# Minibinder variants against the HSA domain of Drosophila helicase domino

Target, the HSA domain of Drosophila melanogaster helicase domino: LPKLQEPSRPKAHWDYLLEEMVWLAADFAQERKWKKNAAKKCAKMVQKYFQDKATAAQRAEKAQELQLKRVAS

Starting minibinder, 93 residues: SNFFRRMRRRAREGATEEDLLELALHTADIAISVADRGPDSPEADRIISTGIKYTIIILKAVKNGEDPDEVLGDILDSPEFERFEEEAARILS

Predicted complex (target, then binder):
């Protein structure tokens, strides 16, 4: 293969390394953002579970009351 | 912190499903706080990942109807979770 792309890429190679380091830093920052969003999603799932449990309990109580009224009639 | 001491007391006295969910929310909130204002370090990343992991473990346990006493005790006695408590307190203080 031709060496036009040059193994002495000291400046091109150094610029390439700098670009890679900048890209890695940006990628690391993006990963932290995704983890933060995942943790927020987890918190929302817990809160939704609390709400769904409360709603189910209210519906069960209402259904039981209606059942008792039908039997009493 | 006072939260984890209260949770250990509740584990001894008889934990409820609500106690598990409270632990899950607190654990997720720690992960959010470390992700938001903690350092860019492997330690902080580990804390965030552990917080997410245990929140999911708890939610699965609740969904599966597992015994709250057993689940809460297992988590609070876990060396990984004790480390999570200690490291999070240090980073967020």
């Amino acid at each position: 293969l031709p060496k036009l792309q040059e193994p002495s890429r000291p400046k091109a190679h150094w610029d390439y390394l700098l670009e890679e380091m900048v890209w890695l830093a940006a990628d690391f920052a993006q990963e932290r953002k995704w983890k933060k969003n995942a943790a927020k999603k987890c918190a929302k799932m817990v809160q939704k579970y609390f709400q769904d449990k409360a709603t189910a309990a209210q519906r069960a109580e209402k259904a039981q009351e209606l059942q008792l009224k039908r039997v009493a009639s | 912190s006072n939260f984890f001491r209260r949770m250990r007391r509740r584990a001894r006295e008889g934990a409820t499903e609500e106690d598990l969910l409270e632990l899950a929310l607190h654990t997720a909130d720690i992960a959010i706080s470390v992700a938001d204002r903690g350092p860019d370090s492997p330690e902080a990343d580990r804390i965030i990942s552990t917080g997410i992991k245990y929140t999911i473990i708890i939610l699965k346990a609740v969904k599966n109807g597992e015994d709250p006493d057993e689940v809460l005790g297992d988590i609070l006695d876990s060396p990984e979770f004790e480390r999570f408590e200690e490291e999070a307190a240090r980073i967020l203080s």

The site is a helical stretch of the target from Ala25 to Lys53. Phe28 and Glu31 lie near one end, followed by basic Arg32, Lys35, Lys36 and Lys40. Small Ala39, Cys42 and Ala43 lead into hydrophobic Met45, Val46, Tyr49 and Phe50.

Every structure and binding effect here comes from computation, not experiment. Each variant mutates the incumbent, the best binder so far, and is compared with it. The starting design has no reliable placement on the target.

## D29Q, D45N, I48L

With D29Q, D45N and I48L, the binder is predicted to grip the target about as well as before. Helices 2 and 3 each lose a negative charge, and a helix 3 isoleucine becomes its isomer. The placement stays uncertain, and the mutations are dropped.

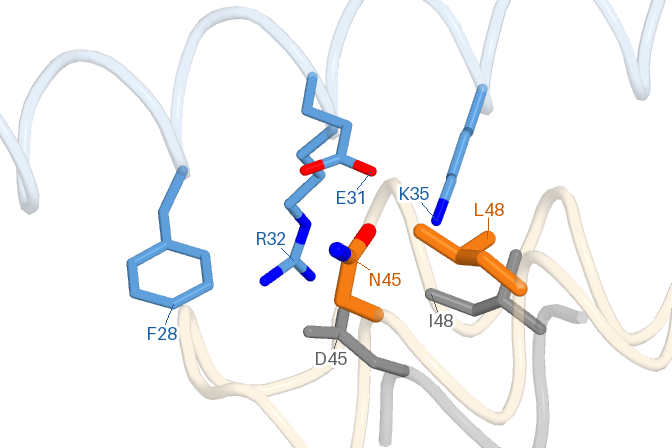
D45N and I48L near target Phe28, Glu31, Arg32 and Lys35, with old side chains gray, new ones orange and target residues blue. Throughout, dashed lines are the polar contacts of just the one model drawn; some don't hold up in repeat predictions, and the text doesn't count them.

## L21I, S33I, P39D, D69E

Following L21I, S33I, P39D and D69E, the binder is expected to bind more weakly. Helix 2 gains β-branched side chains, a loop trades rigid proline for an acid, and a helix 4 acid lengthens. No dependable contacts explain the loss, and the incumbent stays.

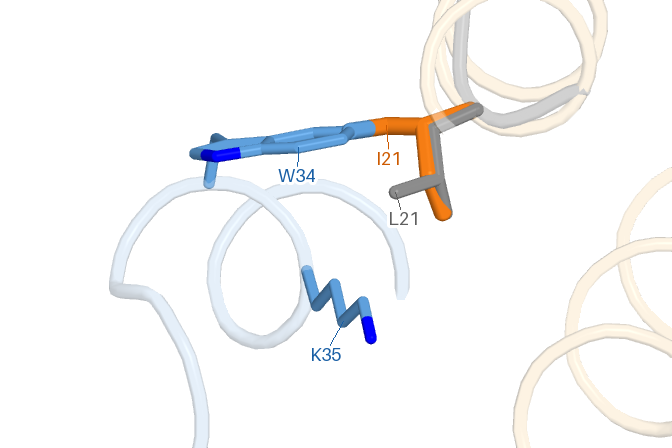
L21I with target Trp34 and Lys35, the old binder overlaid on the new pose.

## D29L, S33A, D45S, K63R

D29L, S33A, D45S and K63R leave predicted binding flat against the incumbent. Helix 2 becomes more hydrophobic, while helix 3 loses an acid and swaps one base for another. The binder still finds no clear position, and the variant is set aside.

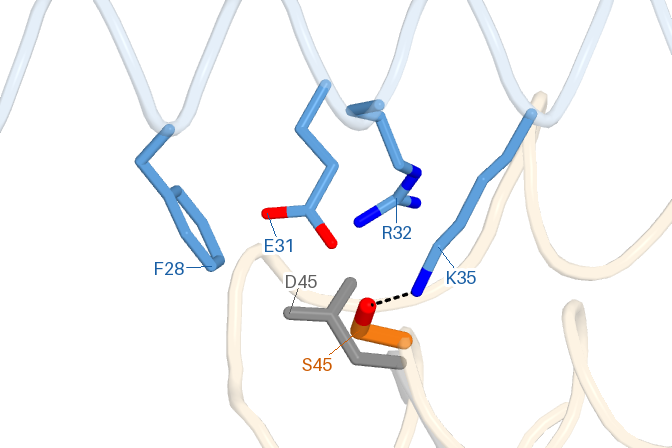
D45S with target Phe28, Glu31, Arg32 and Lys35.

## L21F, I32V, D40M, I48Y

Applied together, L21F, I32V, D40M and I48Y are predicted to be detrimental to binding. Aromatic rings enter helices 2 and 3, binder position 32 shrinks, and a loop loses an acid. Without a trustworthy complex the cause is unclear, and none is kept.

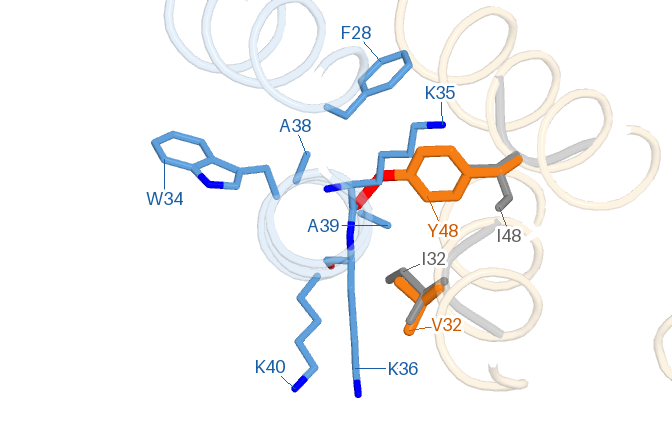
I48Y and I32V with target residues including Phe28, Lys35, Ala39 and Lys40, the old binder overlaid on the new pose.

## D29Q, I48L

Introduce D29Q and I48L, and the result is no real shift in computed binding. This repeats the first variant without D45N, so that mutation appears to matter little in this background. The pose remains unresolved, and the incumbent stands.

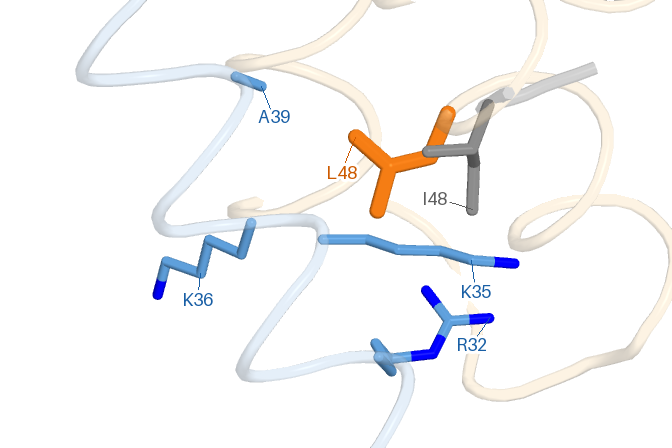
I48L with target Arg32, Lys35, Lys36 and Ala39.

## R37K, I48L, L59M

As modelled, R37K, I48L and L59M are a non-event for binding. These conservative swaps preserve a positive charge in helix 2 and hydrophobic character in helix 3. They yield no settled interface and are not carried forward.

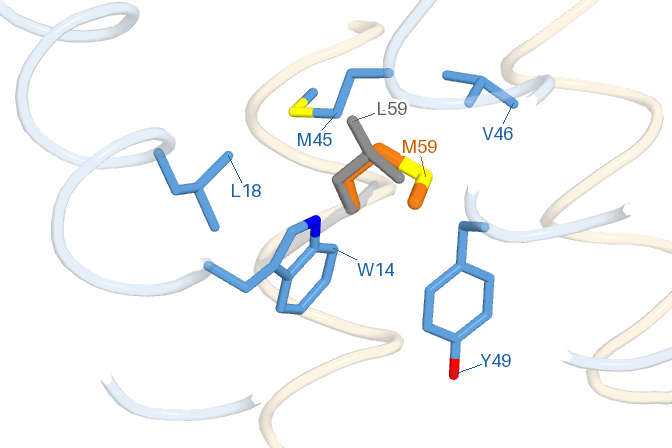
L59M with target Trp14, Leu18, Met45, Val46 and Tyr49, the old binder overlaid on the new pose.

## A24W, T55Y

With A24W and T55Y, the binder is predicted to grip the target worse. Small side chains in helices 2 and 3 become large aromatics. Crowding is plausible, but there is no reliable pose to confirm it. Both are discarded.

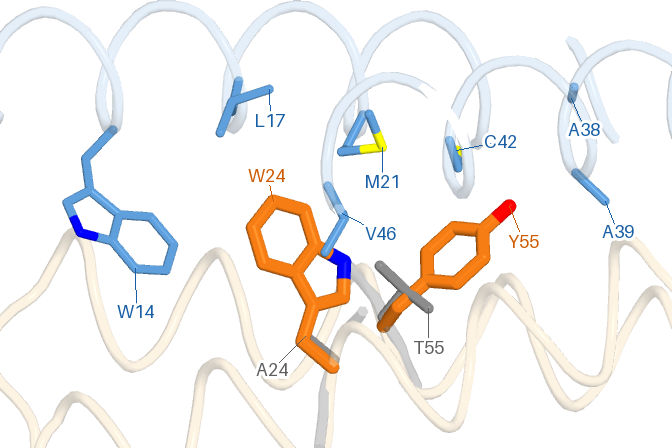
A24W and T55Y with target residues including Trp14, Met21, Cys42 and Val46, the old binder overlaid on the new pose.

## L21F, D40Y, D45Q, I52Y

Following L21F, D40Y, D45Q and I52Y, modelled binding is weaker. Helix 2, a loop and helix 3 each gain a ring, and two acids disappear. Both variants containing L21F decline, but neither isolates it or gives interpretable contacts. The starting design remains the incumbent.

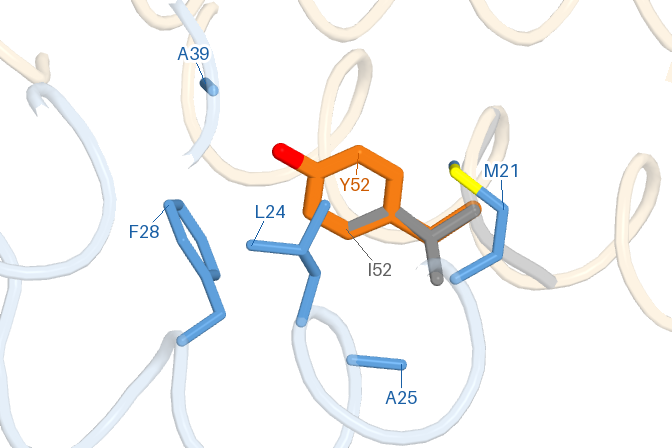
I52Y with target Met21, Leu24, Ala25, Phe28 and Ala39, the old binder overlaid on the new pose.

## A44V, D45N, L59M

A44V, D45N and L59M send predicted binding far above the incumbent's, and all three are carried forward. A defined pose appears, with helix 3 lying along the target. Binder Val44 rests against target Arg32. Binder Asn45 hydrogen-bonds to the backbone of target Phe28, touches Glu31, and uses its own backbone to bond with Lys35. Farther along, binder Met59 meets target Val46 and Tyr49.

A neutral amide probably suits the neighborhood of target Glu31 better than an acid, and flexible methionine can fit a hydrophobic patch. Yet D45N and L59M each appear in earlier neutral variants, and A44V is untested alone, so the gain belongs to the combination.

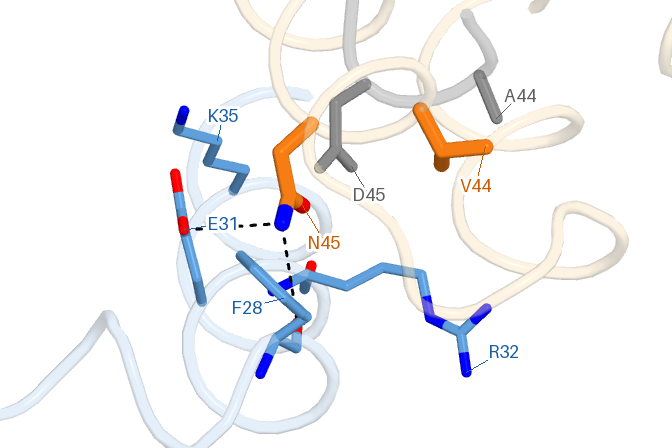
D45N and A44V with target Phe28, Glu31, Arg32 and Lys35.

## I30S, S49D, N64R, D77E

Applied to the incumbent, I30S, S49D, N64R and D77E are predicted to be neutral for binding. In helix 3, binder Ser49 hydrogen-bonds to target Lys35. Asp49 makes a salt bridge there instead but also approaches target Glu31, so repulsion may offset the attraction.

The other mutated positions make no lasting target contact. Binder Glu17, Asn45 and Ile56 gain packing against target Lys53, Lys35 and Trp14, respectively, without net benefit. The incumbent stays.

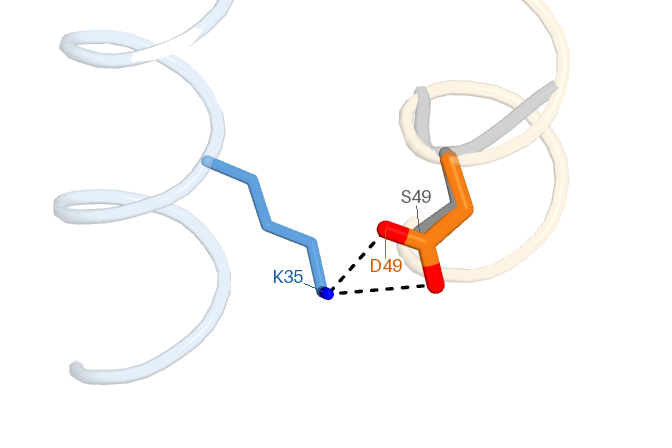
S49D with target Lys35, the old binder overlaid on the new pose.

## I48L, I56R, D67S, E82Q

Introduce I48L, I56R, D67S and E82Q, and predicted binding improves, giving a new incumbent. Binder Ile48 touches target Lys35, whereas Leu48 also reaches Arg32, plausibly fitting the nonpolar stems of these basic residues. Also in helix 3, Arg56 only grazes target Cys42, against which Ile56 packs. Binder positions 67, in a loop, and 82, in helix 5, stay off the interface.

Elsewhere, binder Glu17 and Asp40 gain packing with target Lys53 and Phe28, respectively, while binder Asp36 loses its packing with target Lys36. I48L also occurs in neutral variants, so any benefit from it may require an established pose.

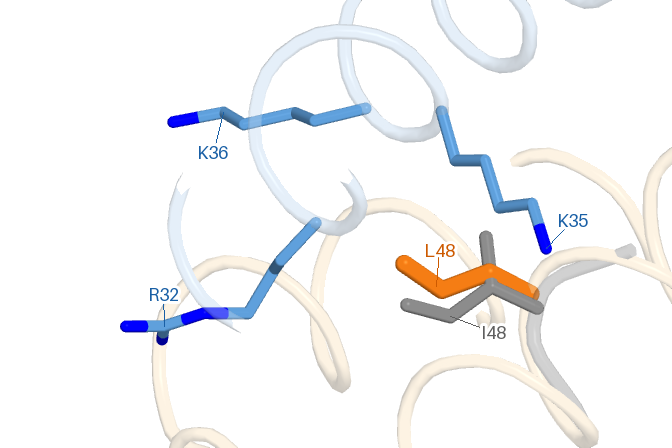
I48L with target Arg32, Lys35 and Lys36.

## T16S, S33R

In the prediction, T16S and S33R are a slight gain for binding, and both are kept. Neither binder position, 16 in a loop or 33 in helix 2, consistently touches the target before or after. The contacts do not explain the gain.

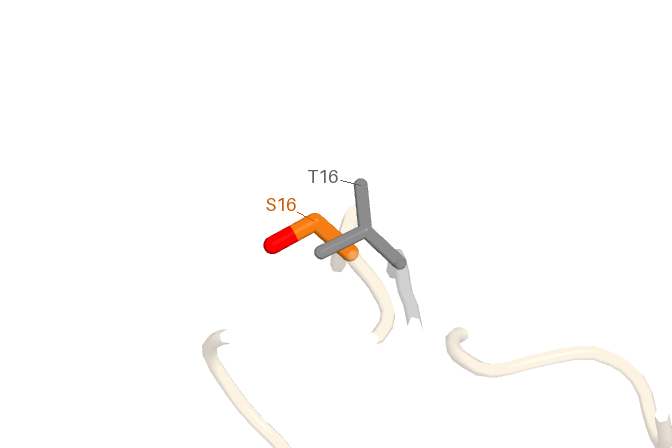
T16S, with no target residue near enough to draw.

## L21N, I32W

With L21N and I32W, the binder is predicted to grip the target far worse, and its defined pose is lost. In the incumbent's helix 2, Leu21 lies against target Tyr49 and Phe50, and Ile32 against target Ala39 and Lys40. Polar asparagine probably covers the aromatic patch poorly, and tryptophan may be too bulky for a close helix contact. Either could be responsible, and neither is kept.

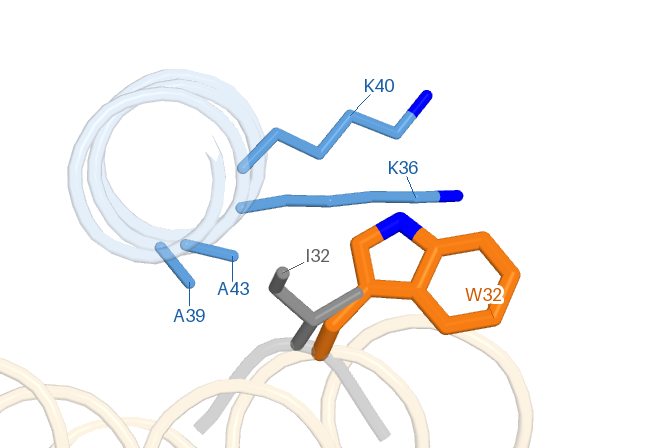
I32W with target Lys36, Ala39, Lys40 and Ala43.

## E17Q, D40Y, I52M

Following E17Q, D40Y and I52M, the binder is expected to bind far more weakly, with no dependable placement. In the incumbent, helix 2's Glu17 forms a salt bridge with target Lys53 and a hydrogen bond with Tyr49. Binder loop residue Asp40 pairs with target Arg32 and touches Phe28 and Ala29. Binder Ile52, in helix 3, nestles against target Lys35, Ala38 and Ala39.

Removing the acids plausibly costs anchors at both ends of the site, although changed packing in the middle may also contribute. The incumbent stands.

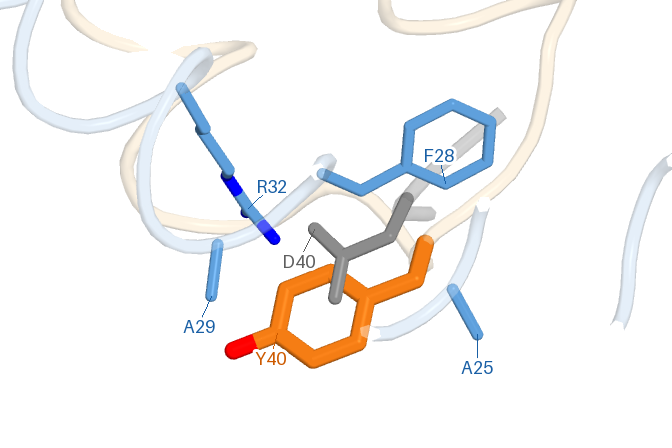
D40Y with target Ala25, Phe28, Ala29 and Arg32.

## N45D, L48I, M59L

N45D, L48I and M59L put computed binding far below the incumbent's, and the pose becomes uncertain. All three restore starting residues in helix 3. Binder Asn45 hydrogen-bonds to target Glu31 and the backbones of Phe28 and Arg32, whereas a charged aspartate side chain cannot donate hydrogen bonds and may repel Glu31.

The other swaps may disturb the fit of binder Leu48 against target Arg32 and Lys35, and of binder Met59 against target Met45, Val46 and Tyr49. Binder Val44 is still present, so it appears insufficient by itself. The reversions are dropped.

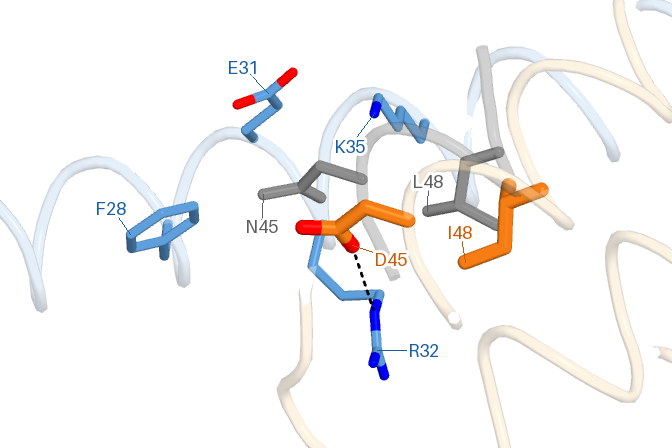
N45D and L48I with target Phe28, Glu31, Arg32 and Lys35.

## The resulting design

The best design is the T16S, S33R variant, which inherits A44V, D45N, I48L, I56R, L59M, D67S and E82Q. It is predicted to bind far better than the start, with moderate confidence in its interface.

Final sequence: SNFFRRMRRRAREGASEEDLLELALHTADIAIRVADRGPDSPEVNRILSTGIKYTRIIMKAVKNGESPDEVLGDILDSPEFQRFEEEAARILS

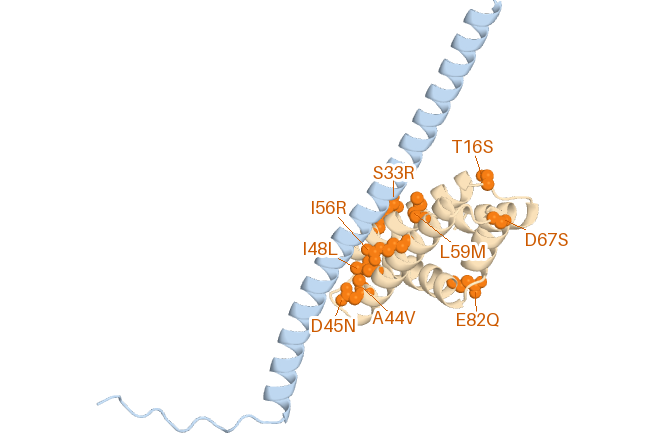
The final complex, with the target pale blue, the binder pale orange and side chains that differ from the start as orange spheres.

## What this target wants from a binder

The predictions favor a hydrophobic strip on binder helices 2 and 3 with acids at its ends, though grouped mutations leave individual roles inferred. Binder Leu21, Leu25 and Met59 cover the target's Val46, Tyr49 and Phe50 patch. Compact binder Ala24, Ala28 and Thr55 and aliphatic Ile32 and Ile52 fit the middle, while Val44 and Leu48 lie against the target's basic side chains.

Binder Glu17, Asp36 and Asp40 pair with target Lys53, Lys36 and Arg32, respectively. Near target Glu31, the models favor a neutral hydrogen-bonding residue such as binder Asn45, and show no clear gain from an acid at binder position 49.

They argue against removing the acids at binder positions 17 and 40, making position 21 polar, or restoring an acid at 45. Bulky rings on this face also look unfavorable, since every variant that adds an aromatic residue has weaker predicted binding.